# Editing an antibody Fv against a YjgA family protein

The target was a ribosome-associated YjgA family protein from Gammaproteobacteria, possibly a single domain of it: MNLTKTNLTKVPLDDSLLEAVELAQRLQKEARRRQLQYIGKLLRGIDVEPIREALDKIENKHNQQQAILQKLEILRDELIEQGDTALTDLLNDYPAADRQQLRNLIRMAQKEKAQNKPLKAYREIYQVLKDLILSD

The starting antibody Fv had these variable domains: VH: QVQLVQSGSEVKKPGASVKVSCKASGYTFTDYGISWVRQAPGQGLEWMGWIDAEDGETKYGNNLQGRVTVTTDTSTATAYMEVRSLTSDDTAVYYCARLKLKGGGPSIDVWGQGTLVTVSS VL: DVVMTQSPLSLPVTLGQPASISCRSSQSVNLLQLLNISNWFQQRPGQSPRRLIYKLFFLASGVPDRFSGSGSGTTFTLKISRVEAEDVGIYYCMQTLRTPFTFGQGTKVEIK

This is the structural model for those sequences.
Amino acid sequence: MNLTKTNLTKVPLDDSLLEAVELAQRLQKEARRRQLQYIGKLLRGIDVEPIREALDKIENKHNQQQAILQKLEILRDELIEQGDTALTDLLNDYPAADRQQLRNLIRMAQKEKAQNKPLKAYREIYQVLKDLILSD
Amino acid sequence: QVQLVQSGSEVKKPGASVKVSCKASGYTFTDYGISWVRQAPGQGLEWMGWIDAEDGETKYGNNLQGRVTVTTDTSTATAYMEVRSLTSDDTAVYYCARLKLKGGGPSIDVWGQGTLVTVSS
Amino acid sequence: DVVMTQSPLSLPVTLGQPASISCRSSQSVNLLQLLNISNWFQQRPGQSPRRLIYKLFFLASGVPDRFSGSGSGTTFTLKISRVEAEDVGIYYCMQTLRTPFTFGQGTKVEIK
């Protein structure tokens, strides 16, 4: 298990199992292998379905977040390629978006690519979209 | 602490009007909207409309066509909702709720305590 | 109008067991639009609603992490990993992608 400490607290482990898992995360090589075998022995003695469900939840959340970030990159590319057409579609879903700000950034990003310059506006469009779409 | 405090319950006869107040505190009133939602006894939630306290823009649901007016008084940080030409079908608990209109799309985050409006002959 | 359809409408659960409620939108949506149709509210008996989850899987402030959201396509799900007595009430999904904003029918969660 390659879980952060925060995510590990979300997994329903009793105290002894939690301690065993935390120890395994600090160990290396042969000591880790022995600790993992011990954890396996502990797991055979309990109902693992709650643990499995918690791990699936963590992985599924991560995968959904990555898919959303990937979609933002695709949207950025669409805005740059299609200009006002894609921007109008975005504003139908997110009317709080600043049309002029985004239009200016799109024009700058197109110019950056044509002139083979550092992609500052290109990266800034992504951050604007992320803040717009993912903010509360 | 963000808080929405609504006016007390009301009993009305058919054909009358009702005006419910919603006093906001703990935040900058003009940075948000106020949404209104009702719940008939034993029923689900029905969105009625919203008003943006910044500029007074409104949107209304389809079910109450023309009978609902929402307003704000920014000097008192208070939103109002009025339903005219009441019928017994308008008996419900009426909620105000804070509406974020800026950023990542509209969202409701804080609700008032509700105001029971009873329409009976 | 976008219709939000919840399932089940009644959910008797055993204390300490998981619960799962689904919601489906009548409008086809892409992944980014799904964020605006995947709001969840809880209404405890005799109380006003409170926000649980917004944008598919983000917990509102003060909501315990036994609550989670997920989804794909036009369907999204609220899960409670271990139901506690305080979780009794009615749960609503809500979309804010298009006016009029619409709620699901509600799911009554009760301890059996």
């Amino acid at each position: 298990m390659n879980l952060t400490k925060t995510n590990l607290t979300k997994v329903p482990l009793d105290d002894s199992l939690l301690e065993a898992v935390e120890l395994a995360q600090r160990l290396q090589k042969e000591a880790r292998r022995r600790q993992l075998q011990y954890i396996g022995k502990l797991l055979r003695g309990i109902d693992v379905e709650p643990i499995r469900e918690a791990l699936d939840k963590i992985e599924n959340k991560h995968n959904q977040q990555q898919a959303i970030l990937q979609k933002l990159e695709i949207l950025r590319d669409e805005l740059i390629e299609q200009g006002d057409t894609a921007l109008t579609d975005l504003l139908n879903d997110y009317p709080a978006a600043d049309r002029q700000q985004l239009r200016n950034l799109i024009r700058m990003a197109q110019k950056e690519k044509a002139q083979n310059k550092p992609l500052k506006a290109y990266r800034e469009i992504y951050q604007v979209l992320k803040d717009l779409i993912l903010s509360d | 602490q963000v808080q929405l405090v609504q006016s007390g319950s009301e009993v009305k006869k058919p054909g009358a009007s009702v005006k419910v107040s919603c006093k906001a505190s703990g935040y900058t009133f003009t940075d948000y909207g106020i949404s209104w939602v009702r719940q008939a006894p034993g029923q689900g939630l029905e969105w009625m409309g919203w008003i943006d306290a910044e500029d007074g823009e409104t949107k209304y649901g389809n079910n109450l066509q023309g009978r609902v007016t929402v307003t704000t008084d920014t000097s008192t940080a208070t939103a109002y909702m009025e339903v005219r030409s009441l019928t017994s079908d308008d008996t419900a608990v009426y909620y105000c709720a804070r509406l974020k209109l800026k950023g990542g799309g509209p969202s409701i985050d804080v609700w008032g305590q509700g105001t029971l409006v009873t329409v009976s002959s | 109008d976008v219709v939000m359809t919840q399932s089940p409408l009644s959910l008797p659960v055993t204390l300490g067991q998981p619960a799962s409620i689904s919601c489906r939108s009548s409008q086809s949506v892409n992944l980014l639009q799904l964020l605006n149709i995947s709001n969840w509210f809880q209404q405890r008996p005799g109380q006003s609603p409170r926000r649980l989850i917004y944008k598919l899987f983000f917990l509102a402030s003060g909501v315990p992490d036994r609550f989670s959201g997920s989804g794909s396509g036009t369907t999204f799900t609220l899960k409670i990993s271990r139901v506690e007595a305080e979780d009794v009430g009615i749960y609503y999904c809500m979309q804010t992608l298009r006016t009029p904003f619409t709620f699901g029918q509600g799911t009554k969660v009760e301890i059996k």

Residues are numbered sequentially along each chain, not by an antibody scheme. Binder residues carry the label VH or VL, and all others belong to the target.

The site had three main parts. A helical stretch from Lys57 to Leu75 presented Ala67, Ile68 and Leu72 among lysines and glutamines. A polar patch around Asp93 and Tyr94 lay where a helix gave way to a loop. The C-terminal segment ran from Asp131 through the hydrophobic Leu132, Ile133 and Leu134 to Ser135 and Asp136.

Each variant was compared with the best design so far, called the reference. All structures and binding effects described here were computed, and none has been checked by experiment.

## The light chain along the target helix

The first variant, VL Leu56Thr in CDR-L2, was predicted to bind more weakly than the starting design. The leucine had only grazed target Gln64, and with threonine the complex could not be modeled with confidence. So faint a contact does not explain the loss, although a smaller, β-branched residue may have altered the loop's shape.

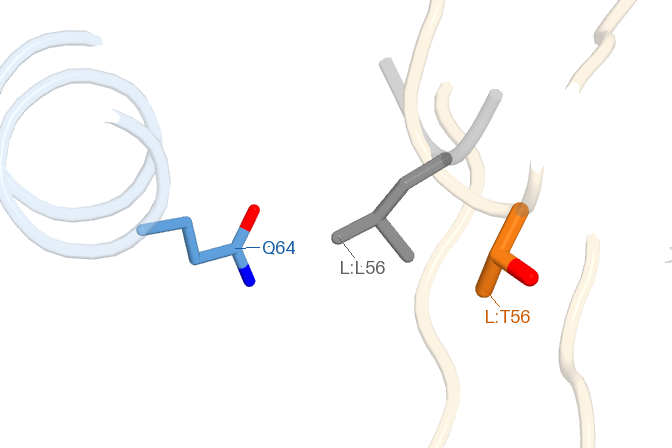
VL Leu56Thr is shown near target Gln64, with the old side chain in gray, the new one in orange and the target in blue. Dashes in these pictures mark polar contacts in a single prediction; the text goes by what most predictions agree on, which may be fewer bonds.

Predicted affinity was lower for VL Leu35Ile in CDR-L1. The leucine had rested against target Ile68, whereas the variant gave no reliable binding geometry. Isoleucine is just as hydrophobic but branches closer to the backbone, which suggests that side-chain shape mattered at this contact.

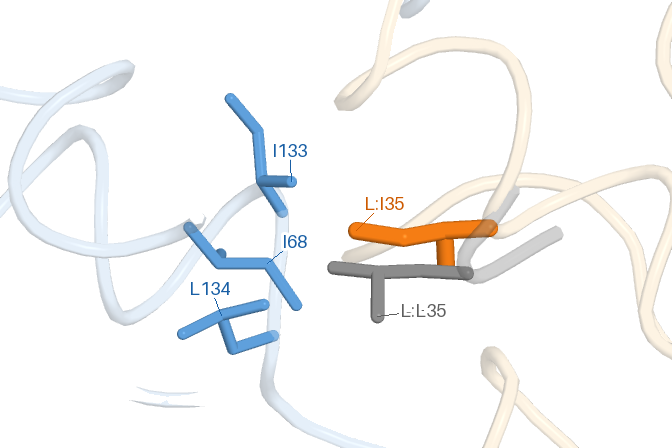
VL Leu35Ile is shown with target Ile68, Ile133 and Leu134.

## CDR-H3 and the C-terminal segment

VH Gly105Arg had a negative predicted effect. The glycine had made only glancing contact with target Tyr94 and Leu132, and the arginine variant could not be placed with confidence. A positive charge might seem suited to a site containing Asp93, but the long side chain may have lacked room, or the loop may have needed glycine's flexibility.

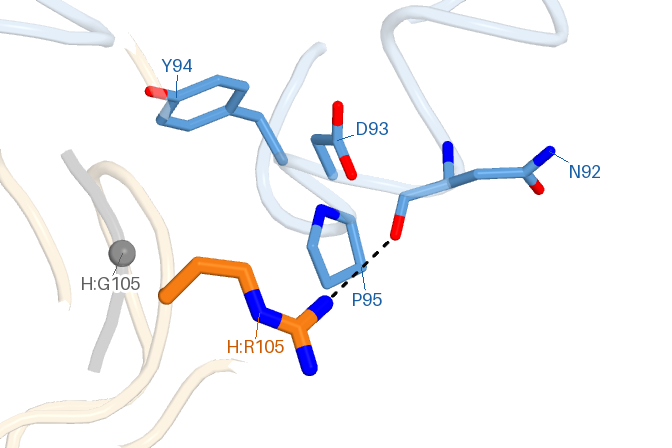
VH Gly105Arg is shown beside target Asn92, Asp93, Tyr94 and Pro95.

One position earlier, VH Gly104Thr was predicted to bind worse. The glycine's backbone had formed hydrogen bonds with the backbone of target Leu132 and with Ser135. Such bonds demand a close approach, which a side chain could obstruct. That remains an inference, since the threonine variant yielded no dependable structure of the complex.

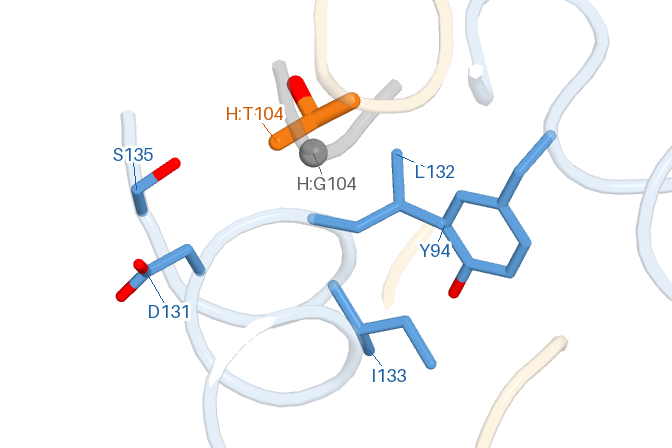
VH Gly104Thr is shown with target Tyr94, Asp131, Leu132, Ile133 and Ser135.

With VH Gly104Leu, the Fv was less likely to bind, by the model. Leucine lacks threonine's β-branch and could in principle suit the nearby target Leu132 and Ile133, yet no convincing arrangement emerged to replace the glycine's hydrogen bonds. The difficulty therefore seemed to go beyond threonine's polarity or branching.

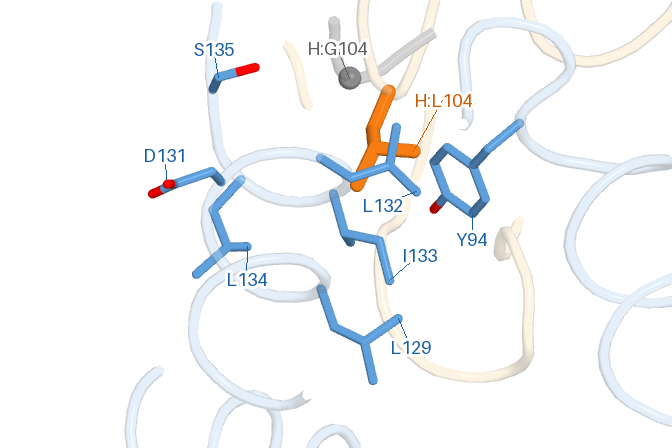
VH Gly104Leu is laid onto the earlier design's pose, with target Tyr94, Leu129 and Asp131 through Ser135.

## CDR-L1 at Asp93 and Tyr94

The VL Asn36Gln variant was predicted to bind more tightly. Asparagine had formed a hydrogen bond with target Tyr94. Glutamine instead bonded to the backbone of Asp93 while lying against Tyr94. Its extra methylene probably let the same amide group reach a new partner and added surface for packing on the tyrosine. The edit was kept, and this variant became the reference.

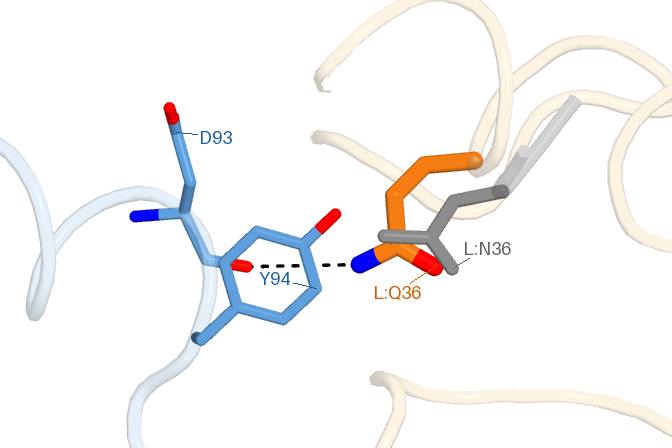
VL Asn36Gln is shown with target Asp93 and Tyr94.

## CDR-H3 and CDR-L1 around the C-terminal helix

On this new background, VH Gly104Tyr gave a much lower predicted affinity. The reference still had the glycine's backbone bonds to target Leu132 and Ser135, while the variant had no trustworthy placement. A bulky aromatic ring was presumably hard to accommodate where the two main chains came together.

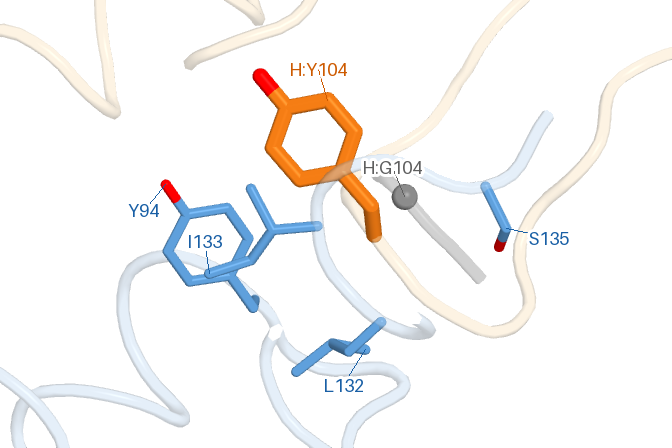
VH Gly104Tyr is shown with target Tyr94, Leu132, Ile133 and Ser135.

The predicted effect of VL Leu35Met was negative. The model could not settle on a complex, so it was unclear whether methionine could reproduce the leucine's contact with target Ile68. Both a flexible, unbranched residue and a β-branched one had now fallen short, pointing to a preference for leucine's particular shape.

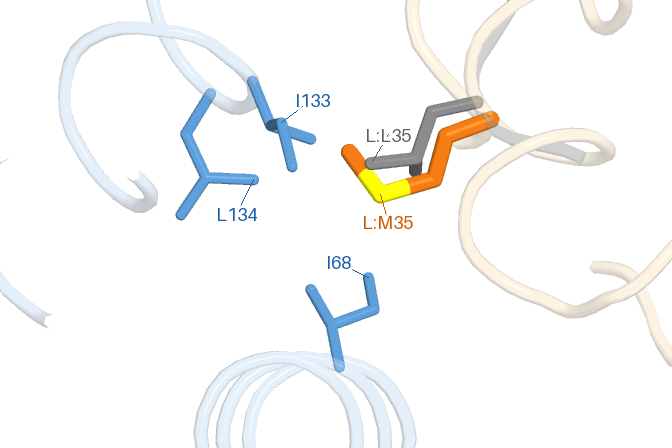
VL Leu35Met is shown with target Ile68, Ile133 and Leu134.

Predicted affinity was higher with VH Gly103Lys. The glycine had merely brushed target Tyr94, Ala96, Leu132 and Ser135, whereas the lysine lay against Asp131 and Leu132. Elsewhere, VL Tyr54 gained a hydrogen bond to target Asp136. Lysine plausibly suited this spot because its hydrocarbon stem can cover a leucine while its positive tip complements an aspartate. The edit joined VL Asn36Gln in the reference.

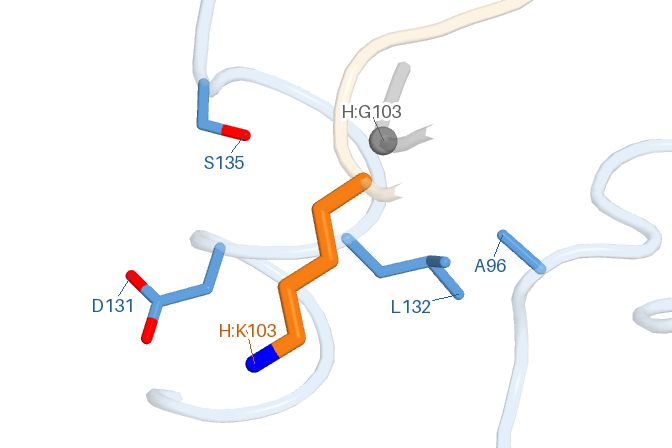
VH Gly103Lys is shown with target Ala96, Asp131, Leu132 and Ser135.

VH Gly104Leu, tried again beside the new lysine, was predicted to bind far worse. In this reference the glycine retained its main-chain hydrogen bond to target Leu132, and leucine again left the complex poorly defined. Tolerance for a side chain at VH position 103 evidently did not extend to its neighbor.

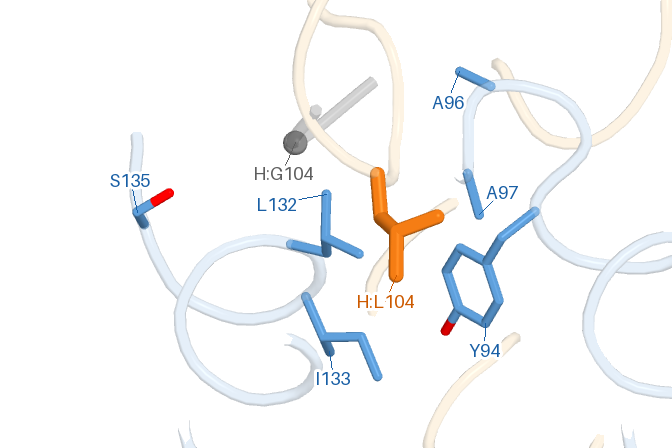
VH Gly104Leu is shown with target Tyr94, Ala96, Ala97, Leu132, Ile133 and Ser135.

## CDR-L2 and the adjoining framework

The framework edit VL Tyr54Leu left predicted affinity essentially unchanged. Tyrosine had both leaned on target Asp136 and hydrogen-bonded to it, while leucine scarcely reached it. Those contacts apparently contributed little, perhaps because a chain's terminal residue is often mobile and exposed to water. The reference kept its tyrosine.

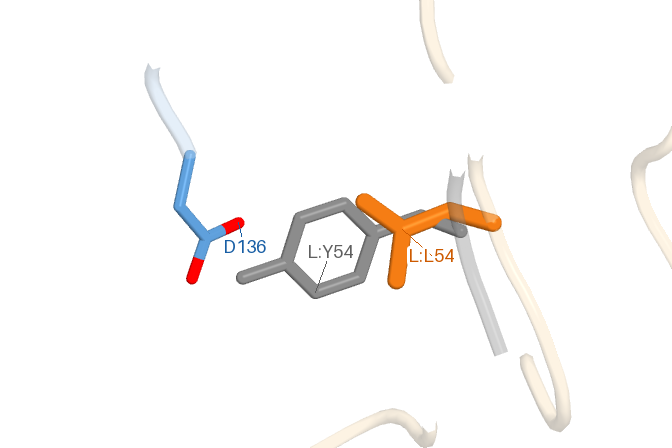
VL Tyr54Leu is shown with target Asp136.

In CDR-L2, VL Phe58Asn was predicted to bind better. The phenylalanine had only skimmed target Gln65, and the asparagine made no consistent contact with the target, so the contacts do not explain the gain. One possibility is that a small polar residue suited this loop position better than a large hydrophobic ring. The edit was carried forward, making the reference VH Gly103Lys with VL Asn36Gln/Phe58Asn.

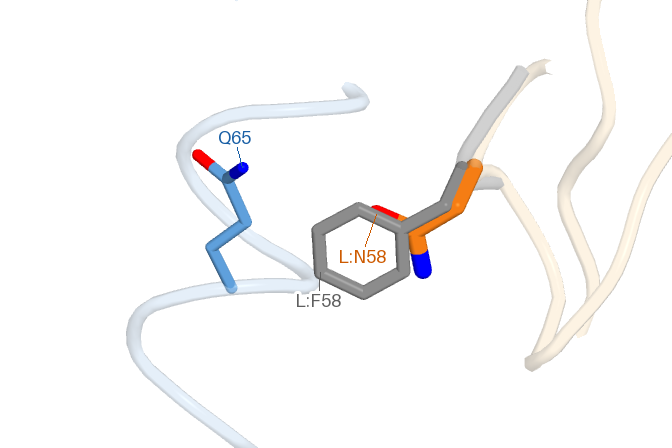
VL Phe58Asn is shown near target Gln65.

## The loops facing Asp93 to Ala96

VL Gln36Pro made binding less likely, by the model. Proline lost the glutamine's hydrogen bond to the backbone of target Asp93 and kept only a faint contact with Tyr94. Farther away, VL Leu31 gained contact with target Lys71, but VL Arg51 lost its salt bridge to Asp136. The missing amide, perhaps together with a shift in how the Fv sat, could account for the result.

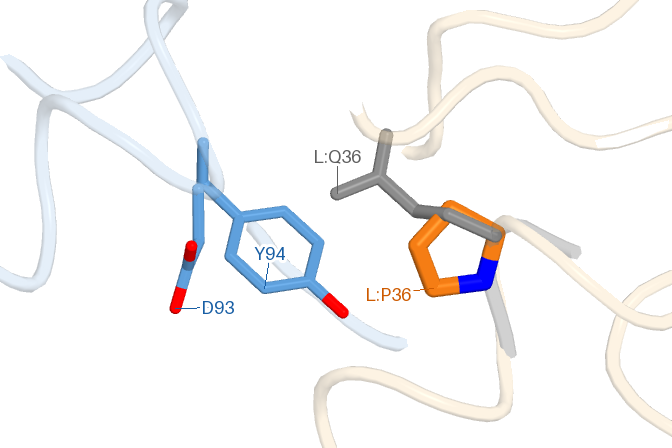
VL Gln36Pro is shown with target Asp93 and Tyr94.

The CDR-L3 variant VL Leu97Phe was predicted to bind more weakly. Both side chains sat against target Asp93, so the larger ring found no new partner, and VH Lys103 lost its contact with target Leu132. An aspartate offers little to extra hydrophobic surface, but the local contacts gave no clear cause for the decline.

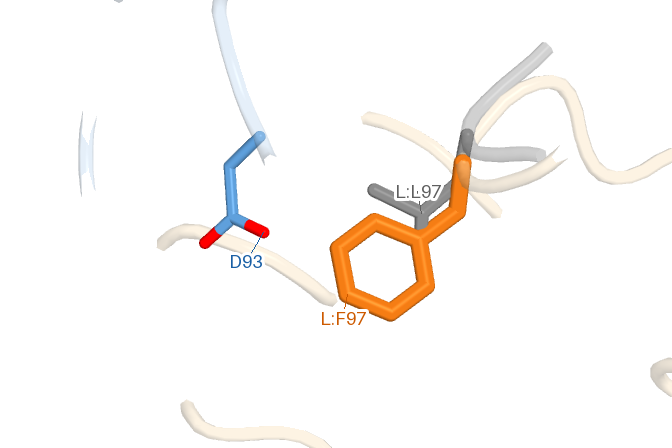
VL Leu97Phe is shown with target Asp93.

VH Leu101Ile in CDR-H3 had a neutral predicted effect and was not kept. Either isomer only just reached target Ala96, as might be expected of a peripheral position. The contact between VH Lys103 and target Leu132 disappeared here too, which cautions against blaming that loss alone for the previous result.

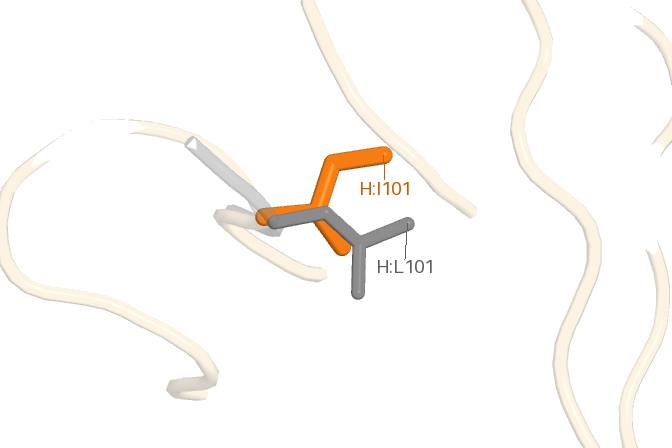
VH Leu101Ile is shown with no target residue close enough to be drawn.

## CDR-L2 against Lys61 to Ile68

Predicted affinity was far lower with VL Phe57Pro. The phenylalanine had spread across target Lys61, Gln64, Gln65 and Ile68, covering successive turns of the helix, and the proline variant produced no credible docking arrangement. Proline both removes the broad aromatic surface and restricts the backbone, and this variant could not separate the two effects.

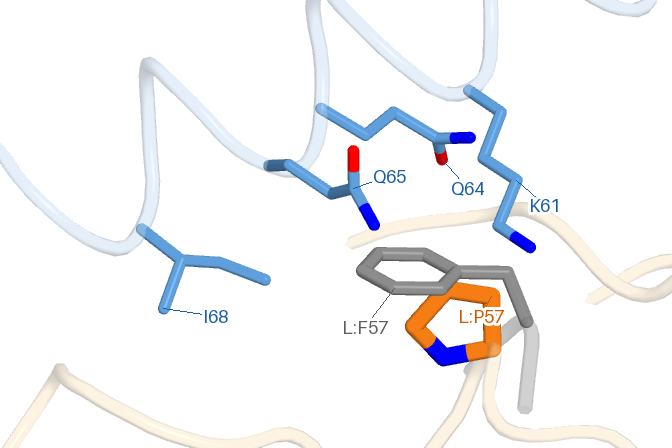
VL Phe57Pro is laid onto the earlier design's pose, with target Lys61, Gln64, Gln65 and Ile68.

## The whole interface

The best design overall combined VH Gly103Lys with VL Asn36Gln/Phe58Asn: VH: QVQLVQSGSEVKKPGASVKVSCKASGYTFTDYGISWVRQAPGQGLEWMGWIDAEDGETKYGNNLQGRVTVTTDTSTATAYMEVRSLTSDDTAVYYCARLKLKKGGPSIDVWGQGTLVTVSS VL: DVVMTQSPLSLPVTLGQPASISCRSSQSVNLLQLLQISNWFQQRPGQSPRRLIYKLFNLASGVPDRFSGSGSGTTFTLKISRVEAEDVGIYYCMQTLRTPFTFGQGTKVEIK

It was predicted to bind far better than the starting Fv, although confidence in its modeled interface was moderate. In this structure, VH Lys103 also formed a salt bridge with target Asp131, consistent with a role for its charge.

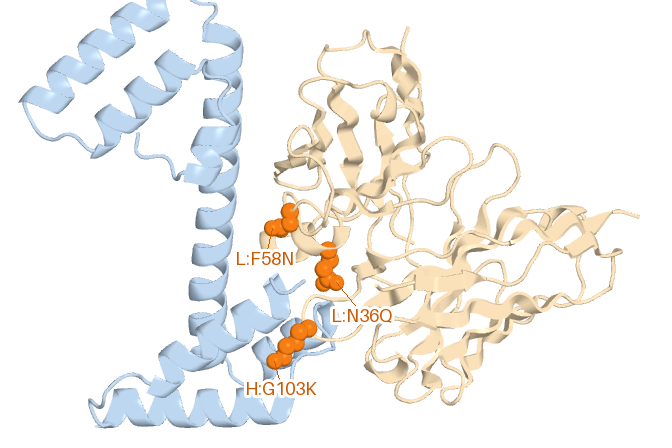
The final complex is shown with the target in pale blue, the binder in pale orange and the side chains that differ from the start as orange spheres.

The predictions favored a binder that covered the target's helices with well-fitted hydrophobic side chains. VL Leu31, VL Leu35 and VL Phe57 converged on target Ile68, while VL Leu32 met Lys71, Leu72 and Ile133. Of these, only VL positions 35 and 57 were varied, with leucine preferred at the former and phenylalanine at the latter.

Around this core, the modeled interface paired target aspartates with positive charges: VH Lys103 with Asp131, VL Arg98 with Asp93 and VL Arg51 with Asp136, though neither arginine was tested by an edit. The predictions also favored glutamine at VL position 36, long enough to reach the target backbone, and asparagine over phenylalanine at the peripheral VL position 58. At VH position 104, where the main chains met, glycine beat every replacement tried.

By the model, the edits to avoid were added side chains at VH position 104, arginine at VH position 105, proline at VL positions 36 and 57, threonine at VL position 56, and even mild hydrophobic swaps at VL positions 35 and 97.